# Designing a minibinder against a Streptomyces AfsR/SARP regulator

A leucine on one of the target's helices lies at the center of this site, with an open strand edge to one side and acidic loop residues nearby. The target is an AfsR/SARP family transcriptional regulator from an unclassified Streptomyces, possibly a single domain of it, and the binder has 66 residues. Every complex described here is a computer model, and every outcome is a prediction drawn from such models, not a measurement.

Target sequence: MLGPVRVLGADGQEVPLGPPQQRAVLAVLLLQEGCSISYDALVDAVWDSQPPRYVRNVVQKRVSGLRRFLGDAVDLTRAGGGLRLTA

Starting binder: SFYEKIAKLFKGGPITVEPYEENGKKYIKITNNLPSSSGVRFTIITDPKTAEKLLKLAWEFYKKAQ

In silico complex, binder last:
């Protein structure tokens, strides 16, 4: 799995996203800001060759949590069989 | 150094990569400096090995967007 990451908002405060997997998903999406990333590419970036069972459900759960937490600060949409974050 | 190589890969792009030290430990700080539609900027702090992986992935997508 991708190593531990911390995410800071524009005010320099750490965003309290909770689980390490959720922080990892956000980090990958932020670095791809404005560009679509496929689900397979996201899974590979976060977990490499050792994805959890039902990984697509895990991703969907993490994405839903990110939308709820981030609200209107970002636009997190499904695009072309993948995801795009626009801040 | 590693940081200089990474900075050259993103030269002319929106991402800034810089060393960061906290409590005697070395990290990498990755910042997206482009204005977003919301005006929100995010900064990622992580260990050097994780930063390398993230930046290599970002570089591959950046090349495809060119």
């Amino acid at each position: 799995m991708l190593g531990p990451v911390r995410v800071l908002g524009a005010d320099g405060q750490e965003v309290p996203l909770g689980p390490p997997q959720q922080r990892a998903v956000l980090a990958v999406l932020l670095l791809q800001e404005g560009c679509s990333i496929s689900y397979d590419a996201l899974v590979d970036a976060v977990w490499d060759s050792q994805p959890p069972r039902y990984v697509r459900n895990v991703v969907q759960k993490r994405v839903s949590g990110l939308r709820r937490f981030l609200g209107d600060a970002v636009d997190l949409t499904r695009a072309g069989g993948g995801l795009r974050l626009t801040a | 150094s590693f940081y200089e190589k990474i900075a050259k890969l993103f030269k002319g792009g929106p991402i800034t990569v810089e060393p960061y030290e906290e409590n005697g430990k070395k990290y990498i700080k990755i910042t997206n400096n482009l204005p977003s539609s919301s005006g929100v900027r995010f900064t990622i702090i992580t260990d050097p090995k994780t930063a390398e992986k993230l930046l290599k992935l970002a570089w591959e997508f950046y090349k495809k967007a060119q």

The central leucine is target Leu31, contacted at the start by binder Ile15, Ile44, Leu54 and Ala58. The binder's third strand runs along the target's edge strand, with binder Thr43 and Ile45 making backbone hydrogen bonds to target Leu8 and Arg6. The binder's second helix covers the neighboring surface, from target Leu2 to Ile37.

All substitutions are in the binder. Each design is made from, and compared with, the best design so far.

## Design 1

Ile45Gly + Thr46Ile + Lys53Tyr + Leu54Trp is predicted to be very harmful, and no reliable pose emerges. Glycine favors strands poorly and cannot replace binder Ile45's packing on target Leu8. Isoleucine lacks the hydroxyl for a hydrogen bond to target Pro4, tyrosine cannot form a salt bridge with target Asp48, and tryptophan may crowd target Leu2 and Leu31. Any of these could contribute, and the starting binder stays.

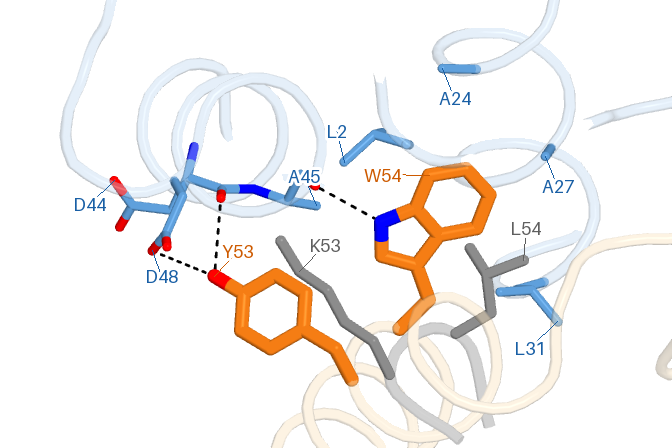
Leu54Trp and Lys53Tyr near target Leu2, Leu31 and Asp48, with old side chains gray, new ones orange and target residues blue. Throughout, dashed lines are the polar contacts of just the one model drawn; the text follows the consensus of the predictions, so the two can differ.

## Design 2

Ile44Val + Thr46Leu + Ala65Phe comes out behind in the prediction. Binder Ile44 rests against target Val5, Ala27 and Leu31, whereas the shorter valine only grazes this patch. Binder Leu46 still meets target Val5 but loses threonine's hydrogen bond to the target Pro4 backbone, and binder Phe65 finds no lasting partner. A looser strand is the likely cost.

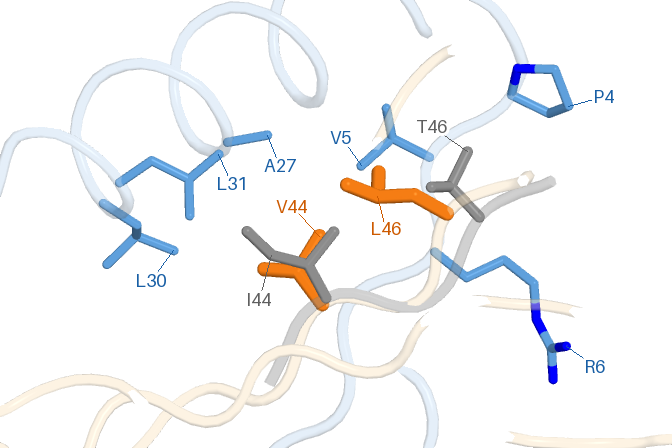
Ile44Val and Thr46Leu beside target Pro4, Val5, Ala27 and Leu31.

## Design 3

Leu54Met + Leu57Arg + Ala65Ser is predicted to be harmless but no improvement, so it is not kept. Methionine, flexible and nonpolar, preserves packing on target Leu2 and Leu31. Binder Arg57 adds salt bridges to target Asp44 and Asp48, while binder Lys53 loses its hold on target Leu2 and Ala45, so gain and loss may cancel. Binder Ser65 makes no stable contact.

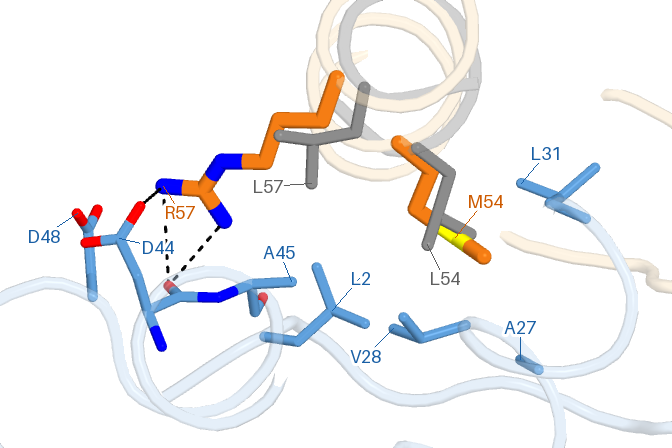
Leu54Met and Leu57Arg with target Leu2, Leu31, Asp44 and Asp48.

## Design 4

Thr43Ser + Leu54Lys + Ala58Gly is strongly disfavored by the calculation, which cannot place the binder with confidence. Lysine puts a charge where binder Leu54 meets nonpolar target Leu2, Val28 and Leu31, a plausible main cause. Glycine also removes the methyl against target Leu31 and may loosen the helix, while serine offers target Leu8 less surface than threonine.

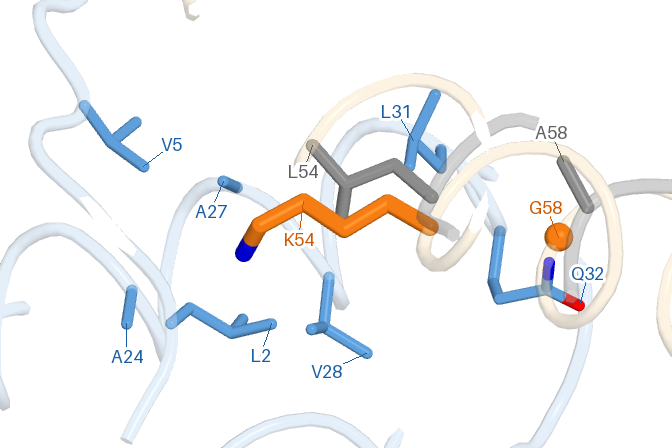
Leu54Lys and Ala58Gly facing target Leu2, Val28 and Leu31.

## Design 5

Phe42Tyr + Ile44Arg + Leu57Ala + Phe61Val is predicted to bind far more weakly, with no settled pose. Arginine would bring a charge into the nonpolar patch of target Val5, Ala27 and Leu31, and tyrosine a hydroxyl toward target Val7 and Leu30. The helix substitutions shrink side chains that cover target Ala45 and Ile37. Their separate costs are unknown.

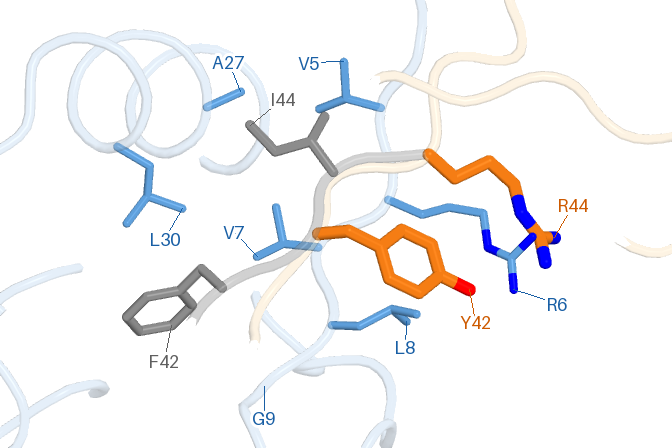
Phe42Tyr and Ile44Arg, laid onto the earlier pose, near target Val5, Val7, Ala27 and Leu30.

## Design 6

Thr43Gln + Lys53Phe leaves the prediction about level and is not carried forward. Binder Gln43 keeps the backbone bond to target Leu8 without packing on it. Binder Phe53 still covers target Leu2 and Ala45 but gives up the salt bridge to target Asp48. That bridge appears dispensable here, although a new one between binder Arg41 and target Glu33 may compensate.

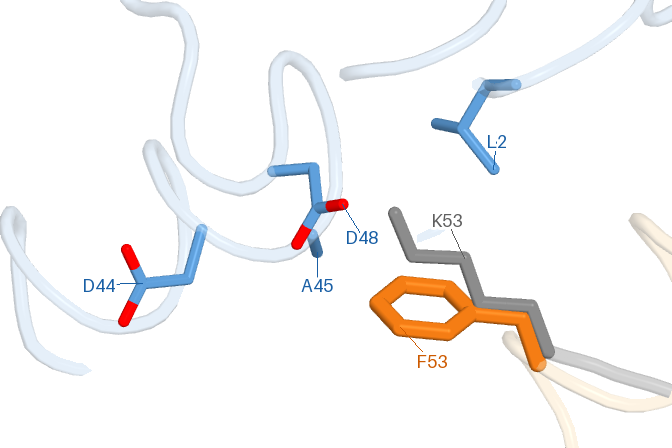
Lys53Phe beside target Leu2, Ala45 and Asp48.

## Design 7

With Ile44Val + Leu54Phe + Ala58Phe, predicted binding weakens. Binder Phe54 reaches more of the nonpolar patch than leucine does, adding target Val5 and Ala27. However, binder Val44 packs only on target Ala27, and binder Phe58 lies against target Gln32 instead of Leu31. Extra bulk on the helix does not seem to make up for lost coverage of target Leu31.

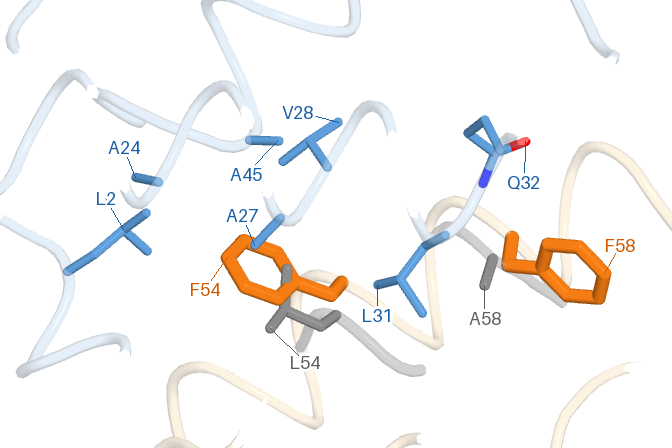
Leu54Phe and Ala58Phe around target Ala27, Val28, Leu31 and Gln32.

## Design 8

The calculation disfavors Glu22Ala + Val40Ile + Ile44Val + Lys53Asp, and the pose is uncertain. Alanine removes the salt bridge to target Arg6, aspartate faces the like charge of target Asp48, and valine again shortens binder position 44. Binder Val40 only brushes target Ala73 beforehand, so its substitution is hard to judge. The starting binder remains the best design so far.

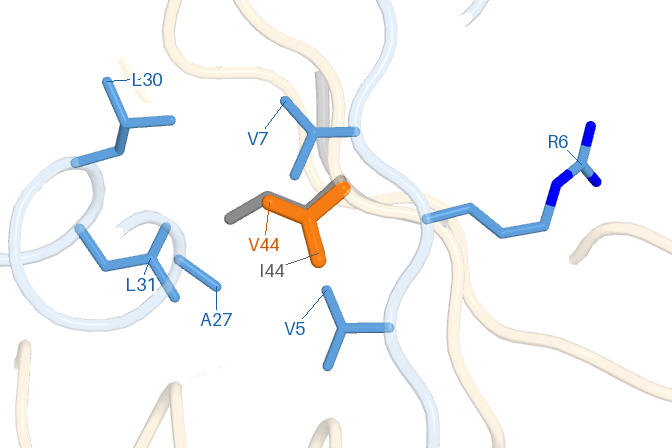
Ile44Val with target Val5, Ala27 and Leu31.

## Design 9

Arg41Pro + Lys56Arg + Ala58Lys + Phe61Ile comes out ahead in the prediction and becomes the best design so far. Like the alanine it replaces, binder Lys58 packs on target Leu31, but it also hydrogen-bonds to that residue's backbone and forms a salt bridge with target Glu33. A long hydrocarbon stem with a charged tip suits this border between nonpolar and acidic surface.

Binder Pro41 trades a backbone bond to target Ala10 for packing, binder Ile61 keeps target Ile37 but leaves Gln32, and binder Arg56 stays off the target. Elsewhere, binder Asn32 gains a hydrogen bond to target Glu33, and binder Val40 settles on target Leu30. The gain belongs to the whole set.

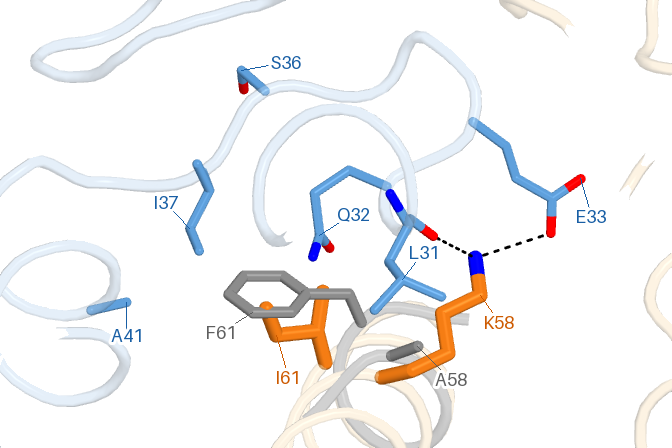
Phe61Ile and Ala58Lys near target Leu31, Glu33 and Ile37.

## Design 10

Ser36His + Gly39Arg makes little predicted difference and is set aside. Histidine, like serine, only skims target Glu33. Binder Arg39 reaches the backbone of target Asp72, but binder Asn32 loses target Glu33 and binder Val40 leaves target Leu30. The loop appears to exchange one set of contacts for another.

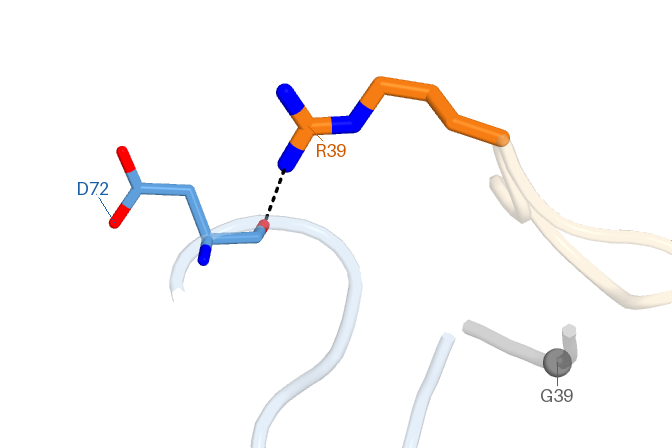
Gly39Arg near target Asp72, with the old binder laid onto the new pose.

## Design 11

Lys58Ala + Ile61Phe, which restores the original residues at both positions, is predicted to be harmful. Alanine makes only glancing contact with target Leu31 and cannot bond to target Glu33, while phenylalanine regains target Gln32. The binder's Asn32 and Val40 contacts with target Glu33 and Leu30 also disappear. This suggests that the helix pair contributes to design 9's gain.

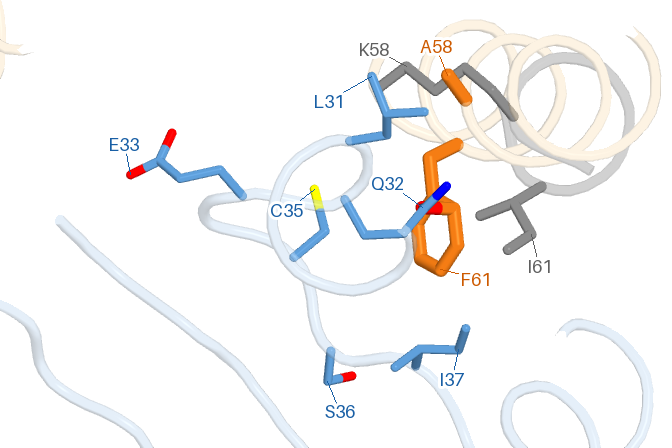
Ile61Phe and Lys58Ala with target Leu31, Gln32, Glu33 and Ile37.

## Design 12

Ser36Leu + Leu57Phe is disfavored by the calculation. Both side chains pack more than their predecessors, binder Leu36 on target Glu33 and binder Phe57 across target Val28, Gln32, Ile37, Ala41 and Ala45. Meanwhile, binder Val40 loses target Leu30 and Val74. That loss, or covering an acid with leucine, may matter, but the contacts give no clear explanation.

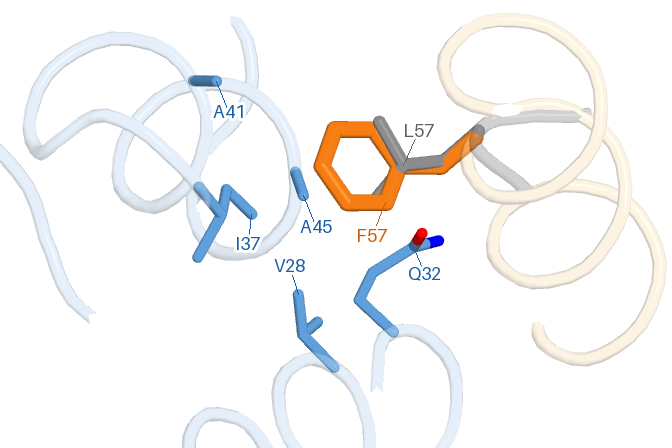
Leu57Phe against target Val28, Gln32, Ile37, Ala41 and Ala45.

## Design 13

Ser38Thr + Phe42Val + Thr46Ile is predicted to bind more weakly, and the pose shifts. Valine cannot fill binder Phe42's place against target Leu30 and Leu31. Binder Ile46 keeps target Val5 but loses the hydrogen bond to target Pro4, and binder Thr38 packs on target Ala73 instead of bonding to the target Ala87 backbone. Weakening both ends of the strand may be what lets the binder slide.

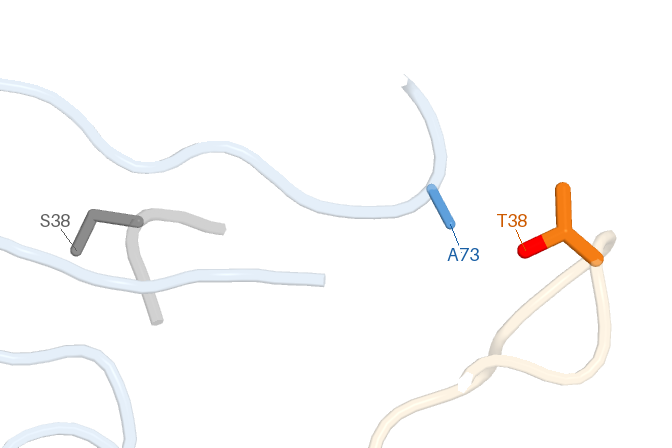
Ser38Thr near target Ala73, with the old binder laid onto the new pose.

## Design 14

Asn32Leu + Lys53Asp + Lys58Ile falls far behind in the prediction, without a dependable pose. Leucine and isoleucine remove the binder's polar partners for target Glu33, and aspartate turns attraction to target Asp48 into likely repulsion. The combination seems poorly matched to this acidic rim.

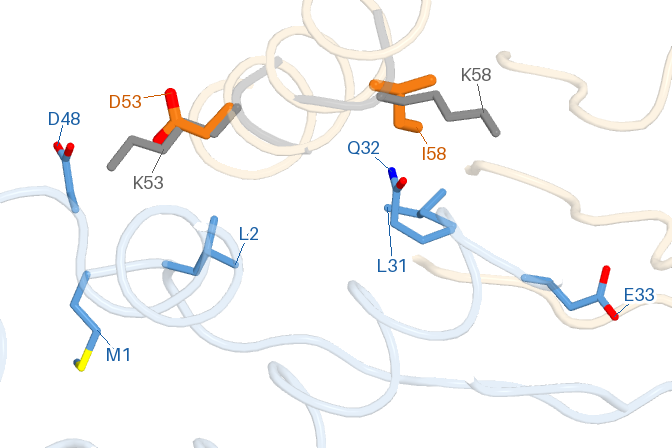
Lys58Ile and Lys53Asp near target Leu31, Glu33 and Asp48.

## Design 15

Asn32Leu + Val40Ile + Ile61Phe is predicted to be harmless, and design 9 stays in place. Binder Leu32 swaps the hydrogen bond to target Glu33 for packing on target Leu30 and Leu31. Binder Ile40 meets target Ala10 instead of valine's patch around target Leu30 and Val74, and binder Phe61 adds target Gln32. Since leucine and phenylalanine are tolerated here, the lysine substitutions become likelier causes of the setbacks in designs 11 and 14.

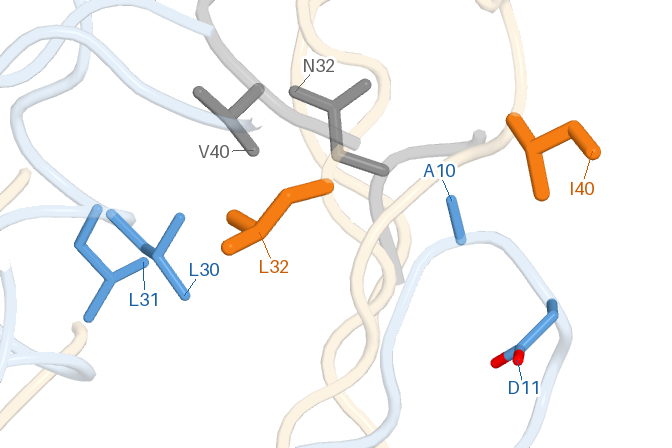
Val40Ile and Asn32Leu near target Ala10, Leu30 and Leu31, with the old binder laid onto the new pose.

## Design 16

For Glu22Ala + Ile30Val + Phe42Ile + Lys53Tyr, the predicted harm is large and the pose is unresolved. The salt bridges to target Arg6 and Asp48 both become impossible, and the ring against target Leu30 and Leu31 is gone. Binder Ile30 has only marginal contact with target Leu31 to lose. Design 6 tolerates an aromatic at binder position 53, so tyrosine need not be the cause.

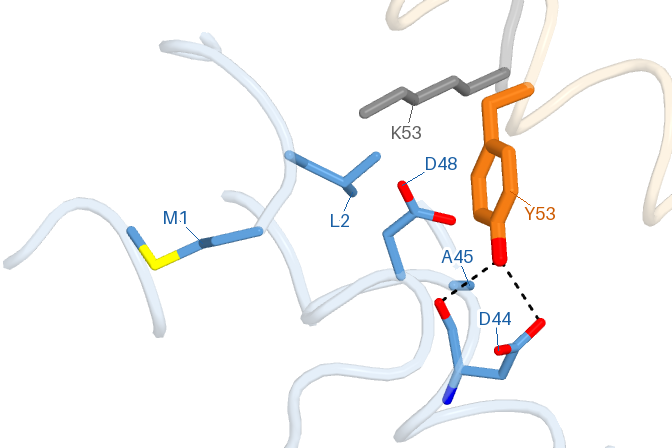
Lys53Tyr beside target Leu2, Ala45 and Asp48.

## Design 17

Phe42Ile + Thr46Phe is heavily disfavored by the calculation, again with no trustworthy pose. Branched isoleucine probably fits target Leu30 and Leu31 less well than a flat ring. Phenylalanine at binder position 46 adds bulk beside target Val5 and cannot hydrogen-bond to target Pro4. As in design 13, these positions change together, so neither cost is isolated.

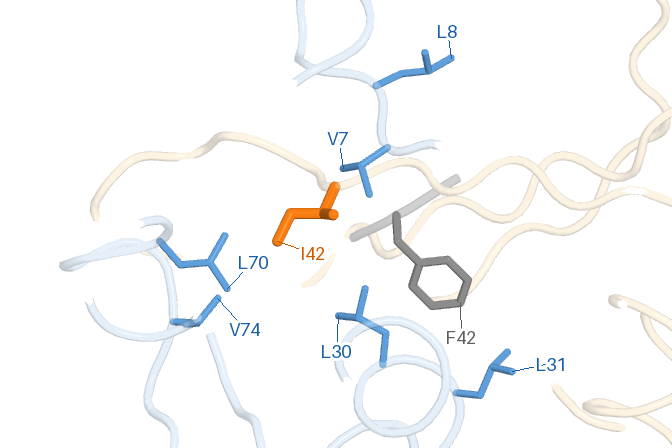
Phe42Ile among target Val7, Leu30, Leu31 and Val74.

## Design 18

Asn32Arg + Val40Ile is predicted to bind more tightly and becomes the best design so far. Binder Arg32 replaces asparagine's hydrogen bond to target Glu33 with a salt bridge. Binder Ile40 keeps valine's contacts with target Leu30, Val74 and Ala87, and reaches target Leu85 in place of Thr86. The same isoleucine sits elsewhere in design 15, so its value may depend on how neighboring residues position the loop.

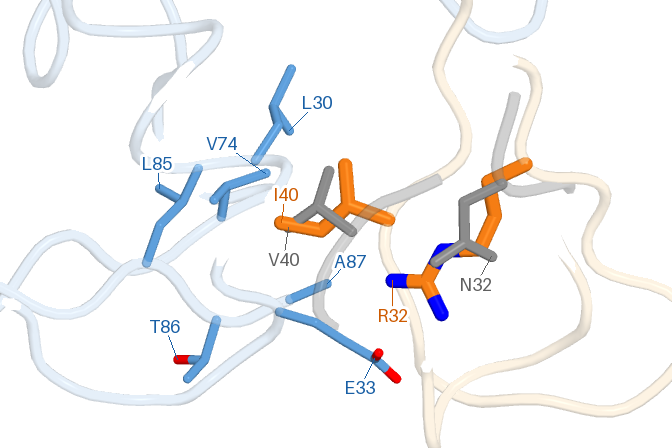
Val40Ile and Asn32Arg with target Leu30, Glu33, Val74 and Leu85.

## Design 19

Phe2Ser + Glu4Arg + Ile28Val is predicted to be helpful and is kept. None of these binder positions has a lasting target contact before or after, and some packing elsewhere is lost, including binder Leu54 on target Val28. The contacts do not explain the gain, which might come through the binder's own fold or charge.

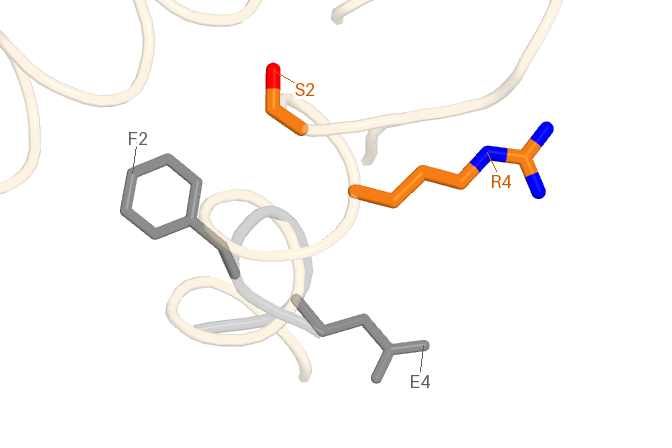
Phe2Ser and Glu4Arg, with the old binder laid onto the new pose and no target residue close enough to draw.

## The resulting binder

Design 19 is the best overall, combining the substitutions of designs 9, 18 and 19. It comes out far ahead of the starting binder in the prediction, with a confidently modeled interface.

Final binder: SSYRKIAKLFKGGPITVEPYEENGKKYVKITRNLPSSSGIPFTIITDPKTAEKLLRLKWEIYKKAQ

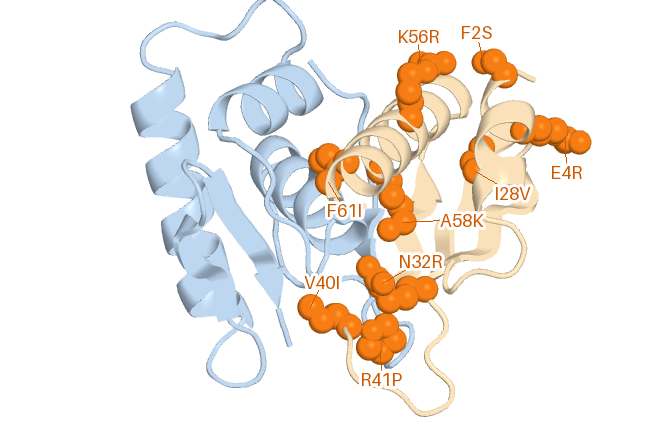
The final complex, with the target pale blue, the binder pale orange and side chains that differ from the start as orange spheres.

## What this target wants

The predictions favor a binder strand paired with the backbone of target Arg6 and Leu8, through binder Ile45 and Thr43. Around that pairing they favor an aromatic ring at binder position 42 against target Leu30 and Leu31, isoleucine at 44 against target Ala27 and Leu31, and threonine at 46 bonding to target Pro4. Every design that replaces one of these three falls behind, though always alongside other substitutions.

The nonpolar surface suits leucine or methionine at binder position 54, over target Leu2 and Leu31. Binder Ile40 reaches toward target Val74 and Leu85, with binder Pro41 on target Ala10 and binder Ile61 on target Ile37.

At the rim, the predictions favor complementary charges: binder Arg32 with target Glu33, binder Glu22 with target Arg6, and binder Lys53 with target Asp48, although phenylalanine is tolerated at 53. Binder Lys58 is favored too, and in the final model it holds the target Leu31 backbone without its earlier salt bridge.

The predictions argue against charges at binder positions 44 and 54, aspartate at 53, smaller side chains at 42 and 44, and nonpolar replacements at 46. Larger rings at 54, 57 and 58 appear only in designs that fall behind, even where they touch more of the target.